Q: The target is a BTB domain-containing protein from Panagrolaimus, possibly just one domain of it, and the binder is an 86-residue minibinder.

Target sequence: MKEKSDNCVEIIEFNPEIVEKMIEFCESDDIKEYENCEEDLFKIAHKYEILVLMEFAVEKMAESLSFSNIEARLQIANLYDLKEFKKWCMQFVFRNNIEIEY

Starting binder: MSAADMSRLLQALAIAAKVVAMEPDAESLGLVKQLTDQLKRVLRKQDPDMSDPRARRRMSLADQIYAAAEKGDAKRIHRLIKKLLQ

Here is the predicted structure of the unmutated complex.
């Protein structure tokens, strides 16, 4: 295959560590250390249209959801039209509040 | 209710309101309504006399945030959330 002129430009926009994790996933269908990389993994998977990696990243974003990261994840959900993930985030906000008083 | 529970409720309201500011829809506006109502109920339970100026301020901000969310006024929503959180 001839080397594409835009290949380097596309990779440059991501931290080399994220690129290495994408390659790891493509080689082994898993990523050993994805903590704190879930959002970047989704973005790189979306850019390169790696559907299985996108599904992996969404699953990991949902599993690690917290009040410290939910704003960024909701922005991703809106930007990429992730309707089911957005519902999960909204339910997380509701479930993690004080119960309605009687 | 603990101070941590109040902080979580304020953060949840801020998050819900920011979602409305980004992309208004009935689901997110409904969540803002639920959370502002819940905040007001908690504030009245903790301080029935409304003697704490901070509680009075939060009560007023809750009403203003819902009103801004209803109108989709993103700039006002963000200003109000800043005041709500400090």
């Amino acid at each position: 295959m001839k080397e594409k002129s835009d290949n380097c430009v596309e990779i440059i926009e991501f931290n080399p560590e994220i690129v290495e994790k994408m390659i790891e996933f493509c080689e082994s269908d898993d990523i050993k250390e994805y903590e704190n990389c879930e959002e970047d993994l989704f973005k790189i998977a979306h850019k390169y249209e790696i559907l299985v990696l996108m599904e992996f990243a969404v699953e990991k974003m949902a599993e690690s959801l917290s009040f410290s990261n939910i704003e960024a994840r909701l922005q991703i959900a809106n930007l990429y039209d992730l309707k089911e993930f957005k519902k999960w985030c909204m339910q997380f906000v509701f479930r993690n509040n004080i119960e309605i008083e009687y | 209710m603990s101070a941590a529970d109040m902080s979580r409720l304020l953060q949840a309201l801020a998050i819900a309101a920011k979602v409305v500011a980004m992309e208004p829809d009935a689901e997110s506006l409904g969540l803002v309504k639920q959370l502002t109502d819940q905040l007001k109920r908690v504030l009245r339970k903790q301080d029935p006399d409304m003697s704490d100026p901070r509680a009075r301020r939060r009560m007023s901000l809750a009403d203003q945030i819902y009103a801004a969310a209803e109108k989709g006024d993103a700039k006002r929503i963000h200003r109000l959330i800043k005041k709500l959180l400090q």

What is the site like?

A: It is mostly helical, mixing hydrophobic side chains with polar and charged ones. Every structure and binding outcome here comes from prediction rather than measurement.

Q: The first round puts R8L in the binder's first helix and Q34N in its second. The start has no reliable pose, so its contacts are unknown. Is this an upgrade or a downgrade?

A: A predicted downgrade. The variant has no reliable pose either, so contacts cannot explain it.

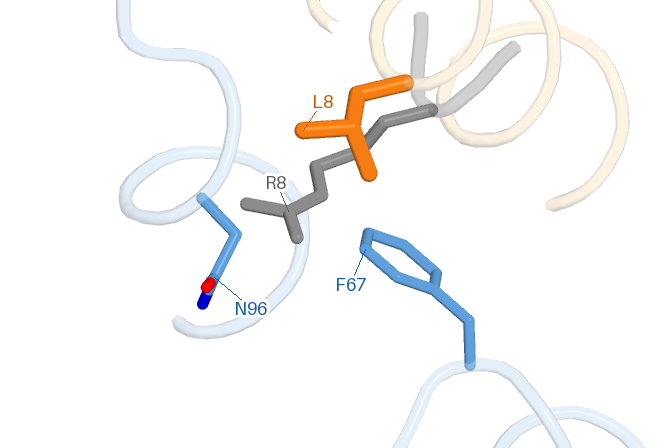
R8L near target Phe67 and Asn96, with the old side chain gray, the new one orange and target residues blue. Throughout, dashed lines are the polar contacts of just the one model drawn; the description keeps to bonds found in a majority of the models.

Q: Would M1R at the binder's tip, K18I in helix 1 and L31K in helix 2 strengthen the grip?

A: No, the predicted grip weakens. Placement remains uncertain, and no single substitution can be blamed.

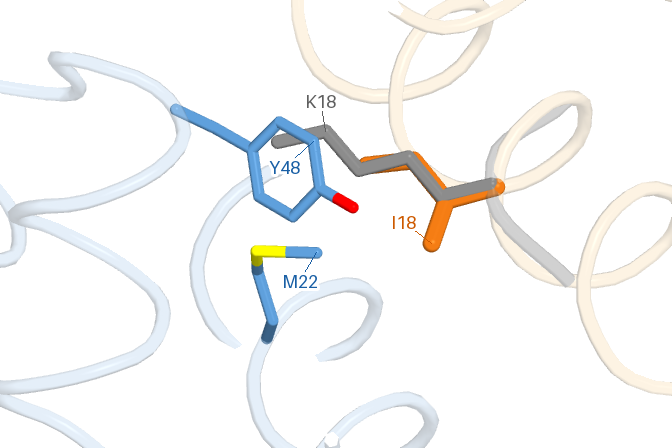
K18I with target Met22 and Tyr48, the old binder laid onto the new pose.

Q: Is S28R, in helix 2, likely to hurt the interaction?

A: Yes, it is predicted to hurt. A small side chain becomes long and positive, but without a trustworthy pose the cause is unclear. The start remains the incumbent.

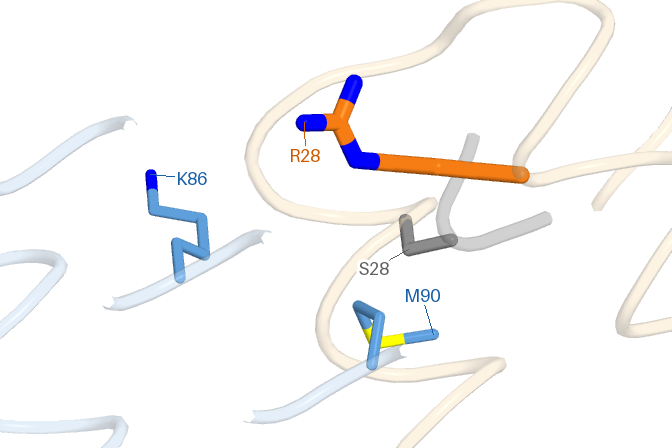
S28R near target Lys86 and Met90.

Q: Q34H and Q38L replace two helix 2 glutamines with no known partners. Does this variant bind more tightly or more loosely?

A: More tightly in the prediction, and it becomes the incumbent. A credible pose appears, with binder His34 against target Phe94 and binder Leu38 against target Ile100 and Glu101. A ring and a hydrophobic side chain plausibly suit this partly greasy patch, though their contributions cannot be separated.

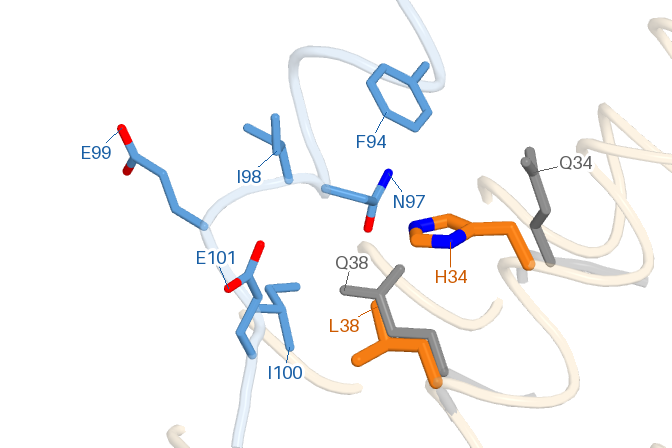
Q38L and Q34H with target Phe94, Asn97, Ile100 and Glu101.

Q: Binder Ala12, in helix 1, only grazes target Phe67, Val93 and Asn97. Is A12S an upgrade or a downgrade?

A: A large predicted upgrade, and it is carried forward. Ser12 makes a hydrogen bond to target Asn97. The hydroxyl probably gives that amide a partner while adding very little bulk.

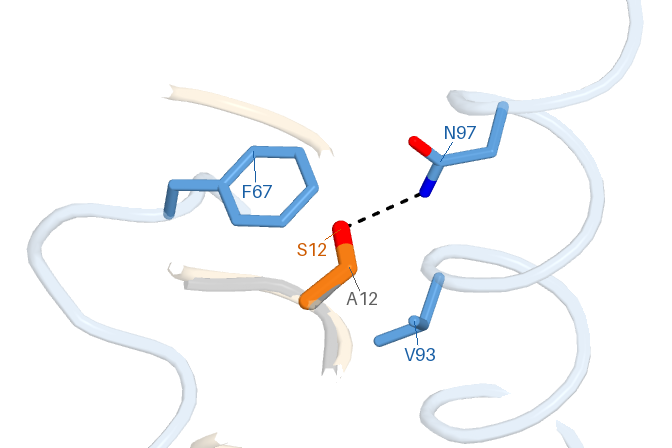
A12S with target Phe67, Val93 and Asn97.

Q: Binder Met1 touches target Ile100, Val19 in helix 1 rests on target Leu74 and Met90, and Ile81 in helix 4 has no lasting target contact. Would M1P, V19A and I81V strengthen the grip?

A: Yes, predicted binding strengthens, and all three are kept. Ala19 retains target Met90 and gains a backbone hydrogen bond to target Lys86, while Pro1 and Val81 make no steady contact. Binder Lys18, Met22 and Glu27 now meet target Glu71, Asn78 and Met90, respectively, although binder Ile15 leaves Glu71. The smaller alanine may let the helices settle closer, but its effect is not isolated.

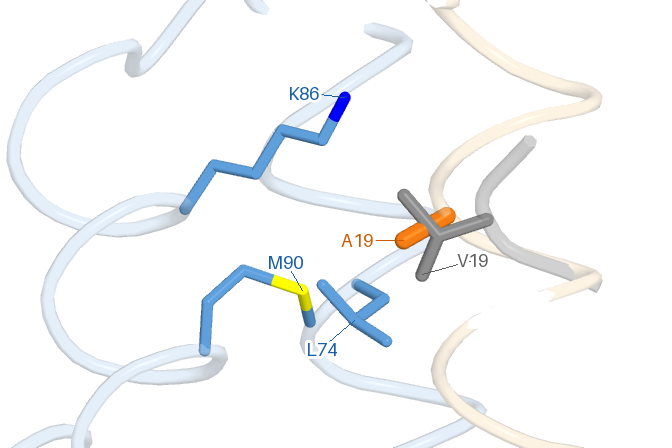
V19A with target Leu74, Lys86 and Met90.

Q: Binder Asp5, in helix 1, lies against target Ile100 and near the like charge of target Glu99. Is D5E likely to hurt?

A: No, the computed interaction stays about the same, and the incumbent stands. Glu5 still touches Ile100, while binder His34 loses its hydrogen bond to target Glu101. Lengthening the acid seems to offer little.

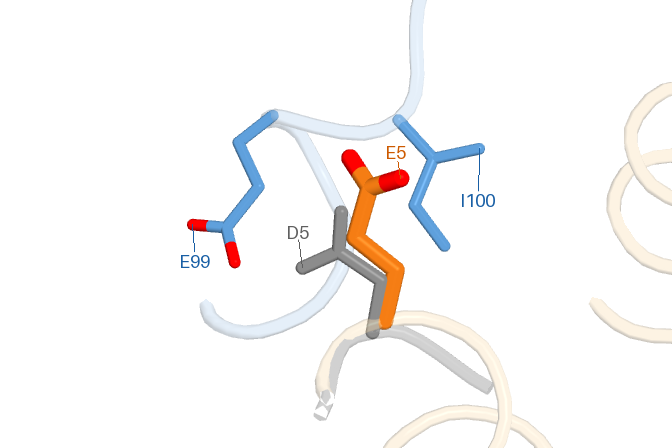
D5E with target Glu99 and Ile100.

Q: In helix 2, binder Glu27 contacts target Lys87 and Met90, and binder Leu35 contacts target Asn97. With E27D and L35P, is binding tighter or looser?

A: Far looser, by prediction. Asp27 loses steady contact and Pro35 merely brushes target Val93. Binder Ala19 and Glu23 lose their backbone hydrogen bonds to target Lys86, though Glu23 gains a salt bridge to it. Proline lacks the amide hydrogen that a helix uses and may distort this one, while the shorter acid may simply fall short.

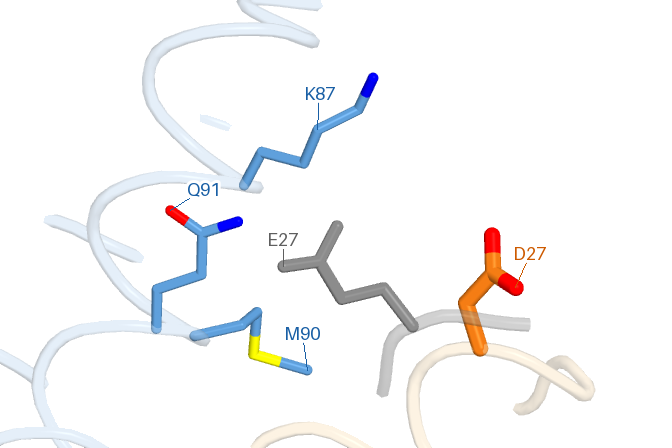
E27D with target Lys87, Met90 and Gln91.

Q: Binder Asp5 leans on target Ile100, which Val42 in helix 2 scarcely reaches. Is D5M with V42W an upgrade or a downgrade?

A: Neither; the prediction is a sideways move, so it is not kept. Both new side chains contact Ile100, and the like-charge pairing with target Glu99 disappears. Binder Ile15 also replaces Lys18 in packing against target Glu71. Extra hydrophobic bulk at this end apparently brings no net benefit.

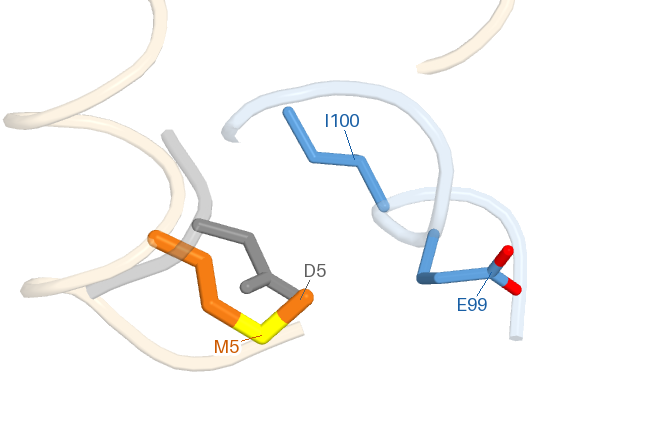
D5M with target Glu99 and Ile100.

Q: Binder Gln11, in helix 1, sits against target Phe67. Would Q11K strengthen the grip?

A: No, modelled binding stays roughly where it is, and Gln11 remains. Lys11 also lies on Phe67, perhaps because either side chain's carbon stretch can cover the ring. The hydrogen bond from binder His34 to target Glu101 drops out with little apparent cost.

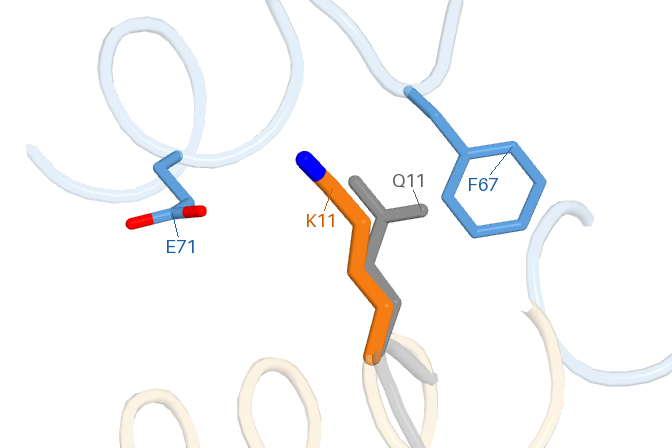
Q11K with target Phe67 and Glu71.

Q: Binder Ser12 has that hydrogen bond to target Asn97. Is S12E likely to hurt?

A: Yes, it is predicted to hurt badly. Glu12 presses against target Phe67, Val93 and Asn97 without that bond. Binder Arg8 and Gln11 lose packing on target Asn96 and Phe67, respectively, and binder His34 loses its hydrogen bond. A long, charged side chain probably crowds a space that fits serine.

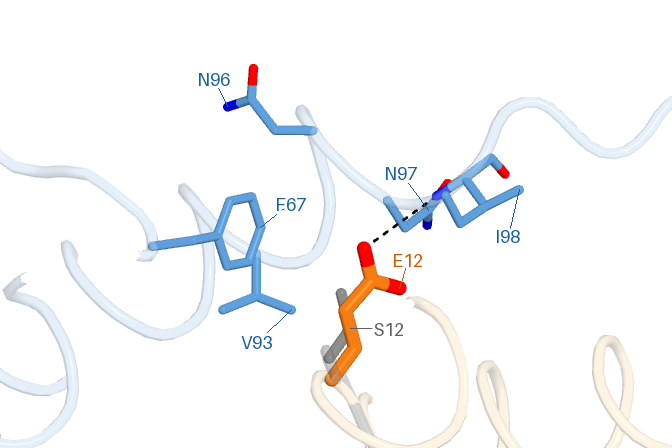
S12E with target Phe67, Val93, Asn96 and Asn97.

Q: Binder Arg8 touches target Phe67 and Asn96 and hydrogen-bonds to the latter's backbone, while binder Gln11 also touches Phe67. Do R8L and Q11F make binding tighter or looser?

A: Neither; the variant is expected to bind about as well, and the incumbent stays. Leu8 and Phe11 both contact Phe67, but the Asn96 contacts go, along with binder Lys18's packing and binder His34's hydrogen bond. Hydrophobic contact with the ring may offset those losses.

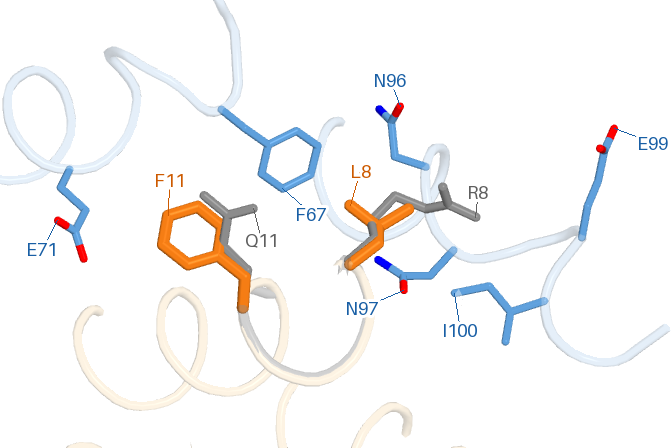
R8L and Q11F with target Phe67, Glu71 and Asn96.

Q: Binder Ile15, in helix 1, nestles against target Phe67 and Ile70, and binder Ser28 skims target Lys86 and Met90. Is I15N with S28Y an upgrade or a downgrade?

A: A large predicted downgrade, leaving no dependable pose. Putting a polar amide against a hydrophobic patch is a plausible cause, but the bulky tyrosine could also be responsible.

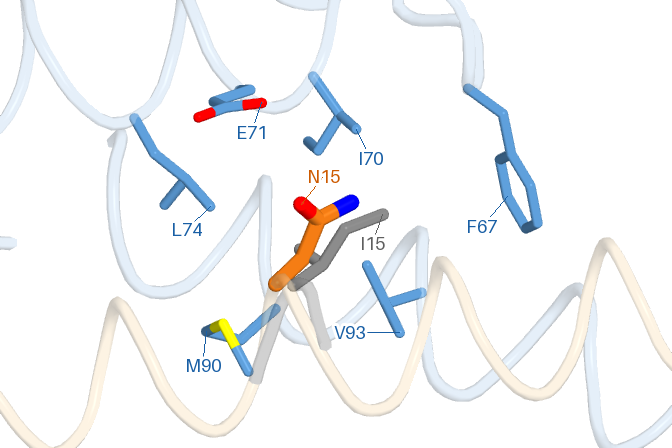
I15N with target Phe67, Ile70 and Leu74.

Q: Alongside those Ile15 and Ser28 contacts, binder Lys18 forms a salt bridge with target Glu71. Would I15K, K18G and S28A strengthen the grip?

A: No, the predicted grip weakens greatly. Lys15 keeps target Phe67 and Ile70, hydrogen-bonds to the Phe67 backbone and takes over the salt bridge. Gly18 has no steady partner, Ala28 grazes target Met90, and binder Ala19 loses its bond to target Lys86. Partly burying a charge and loosening the helix with glycine may outweigh the new bonds.

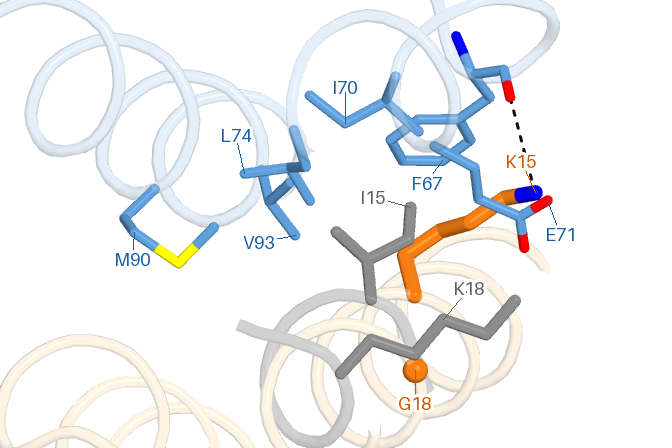
I15K and K18G with target Phe67, Ile70 and Glu71.

Q: Is S12Q with I15K likely to hurt, given that the serine bonds to target Asn97 and the isoleucine covers target Phe67 and Ile70?

A: Yes, severely in the prediction, and the binder can no longer be placed reliably. Glutamine may be too long for position 12 and lysine too polar for position 15, but no contacts are available to confirm either idea.

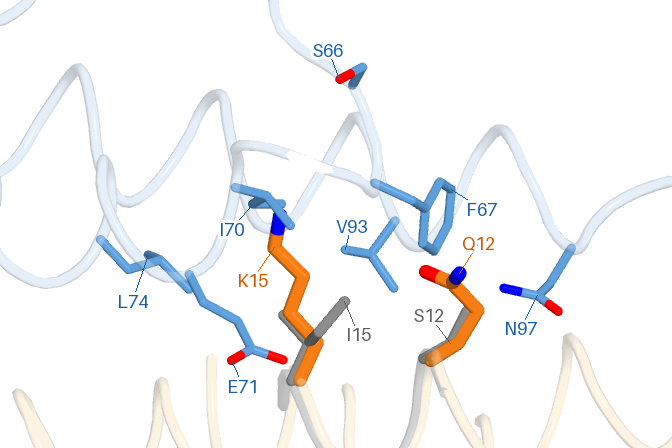
I15K and S12Q with target Phe67, Ile70 and Asn97, the variant laid onto the earlier design's pose.

Q: Binder Ile15 meets target Phe67 and Ile70, Glu27 meets target Lys87 and Met90, and Leu35 meets target Asn97. With I15L, E27D and L35A, is binding tighter or looser?

A: Much looser, as modelled. Leu15 keeps both partners and adds target Glu71, but Asp27 holds only Lys87 and Ala35 loses steady contact. Binder Arg8 and His34 also lose their hydrogen bonds. Shortening two helix 2 side chains may remove needed support, though the leucine cannot be cleared.

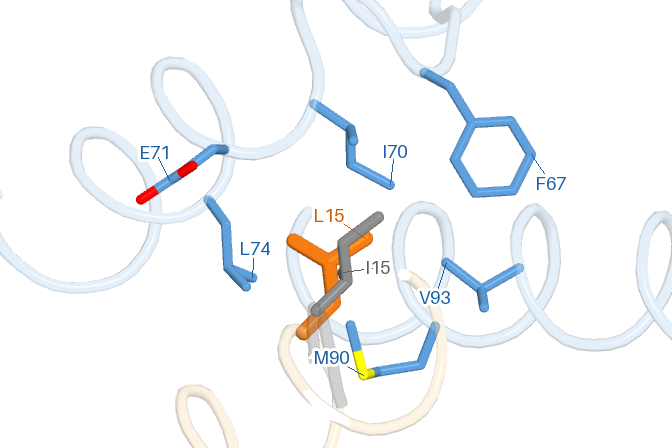
I15L with target Phe67, Ile70 and Glu71.

Q: Binder Ala19 engages target Lys86 and Met90, His34 engages target Phe94 and Glu101, and Leu38 also touches Glu101. Is reverting them with A19V, H34Q and L38Q an upgrade or a downgrade?

A: A steep predicted downgrade. Val19 shifts to target Leu74, and the backbone bonds from binder positions 19 and 23 to Lys86 vanish. Gln34 keeps Phe94, and Gln38 hydrogen-bonds to Glu101 and the backbone of target Asn97. Those bonds apparently cannot make up for a poorer overall fit.

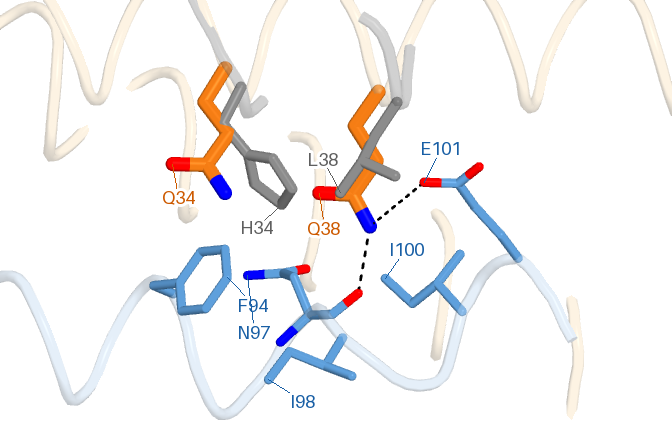
L38Q and H34Q with target Phe94, Asn97 and Glu101.

Q: Would I15W alone strengthen the grip, where the binder's isoleucine contacts target Phe67 and Ile70?

A: No, predicted binding weakens. Trp15 reaches target Ile70, Leu74, Cys89, Met90 and Val93 and hydrogen-bonds to the Ile70 backbone. However, it gives up Phe67, and binder Ala19 moves from Met90 to Leu74. The large ring probably disturbs how the helix sits, despite touching more.

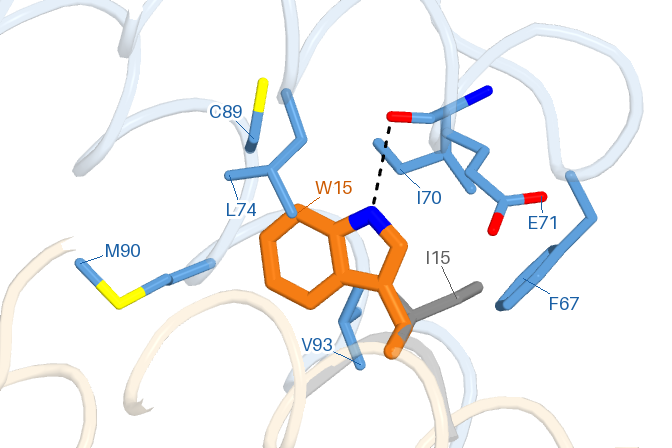
I15W with target Phe67, Ile70, Leu74, Cys89, Met90 and Val93.

Q: Which design is best overall?

A: The incumbent carrying M1P, A12S, V19A, Q34H, Q38L and I81V. It has a confidently modelled interface and is predicted to bind far better than the start.

Final binder: PSAADMSRLLQSLAIAAKAVAMEPDAESLGLVKHLTDLLKRVLRKQDPDMSDPRARRRMSLADQIYAAAEKGDAKRIHRLVKKLLQ

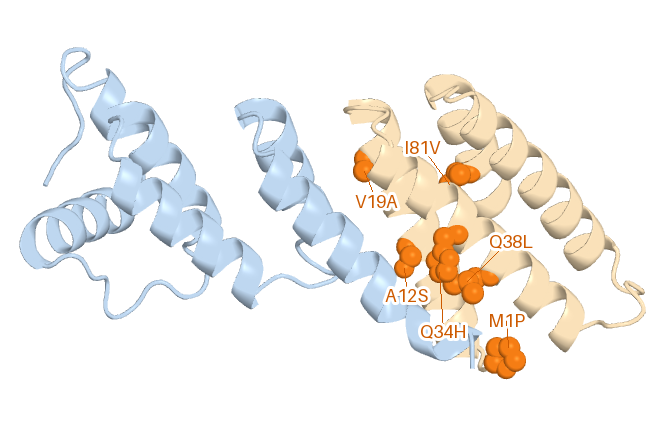
The whole final complex, with the target pale blue, the binder pale orange and side chains that differ from the start as orange spheres.

Q: What does this target want from a binder?

A: On helix 1, the predictions favor a small hydrogen-bonding residue at position 12, facing target Asn97; serine there is the clearest single gain. They also favor isoleucine at 15, against target Phe67 and Ile70. Evidence from combined substitutions supports a small alanine at 19, near target Lys86 and Met90, and lysine at 18, paired with target Glu71.

On helix 2, again judged in combination, they favor His34 and Leu38 against target Phe94 and Glu101, with Glu27 and Leu35 long enough to reach target Met90 and Asn97. Binder positions 5, 8, 11 and 42 tolerate the replacements tried once the pose is established, without gaining from them.

The predictions argue against long side chains at 12, polar or oversized ones at 15, and probably proline or glycine within the contacting helices. They favor a snug fit of both helices over extra contacts at any one position.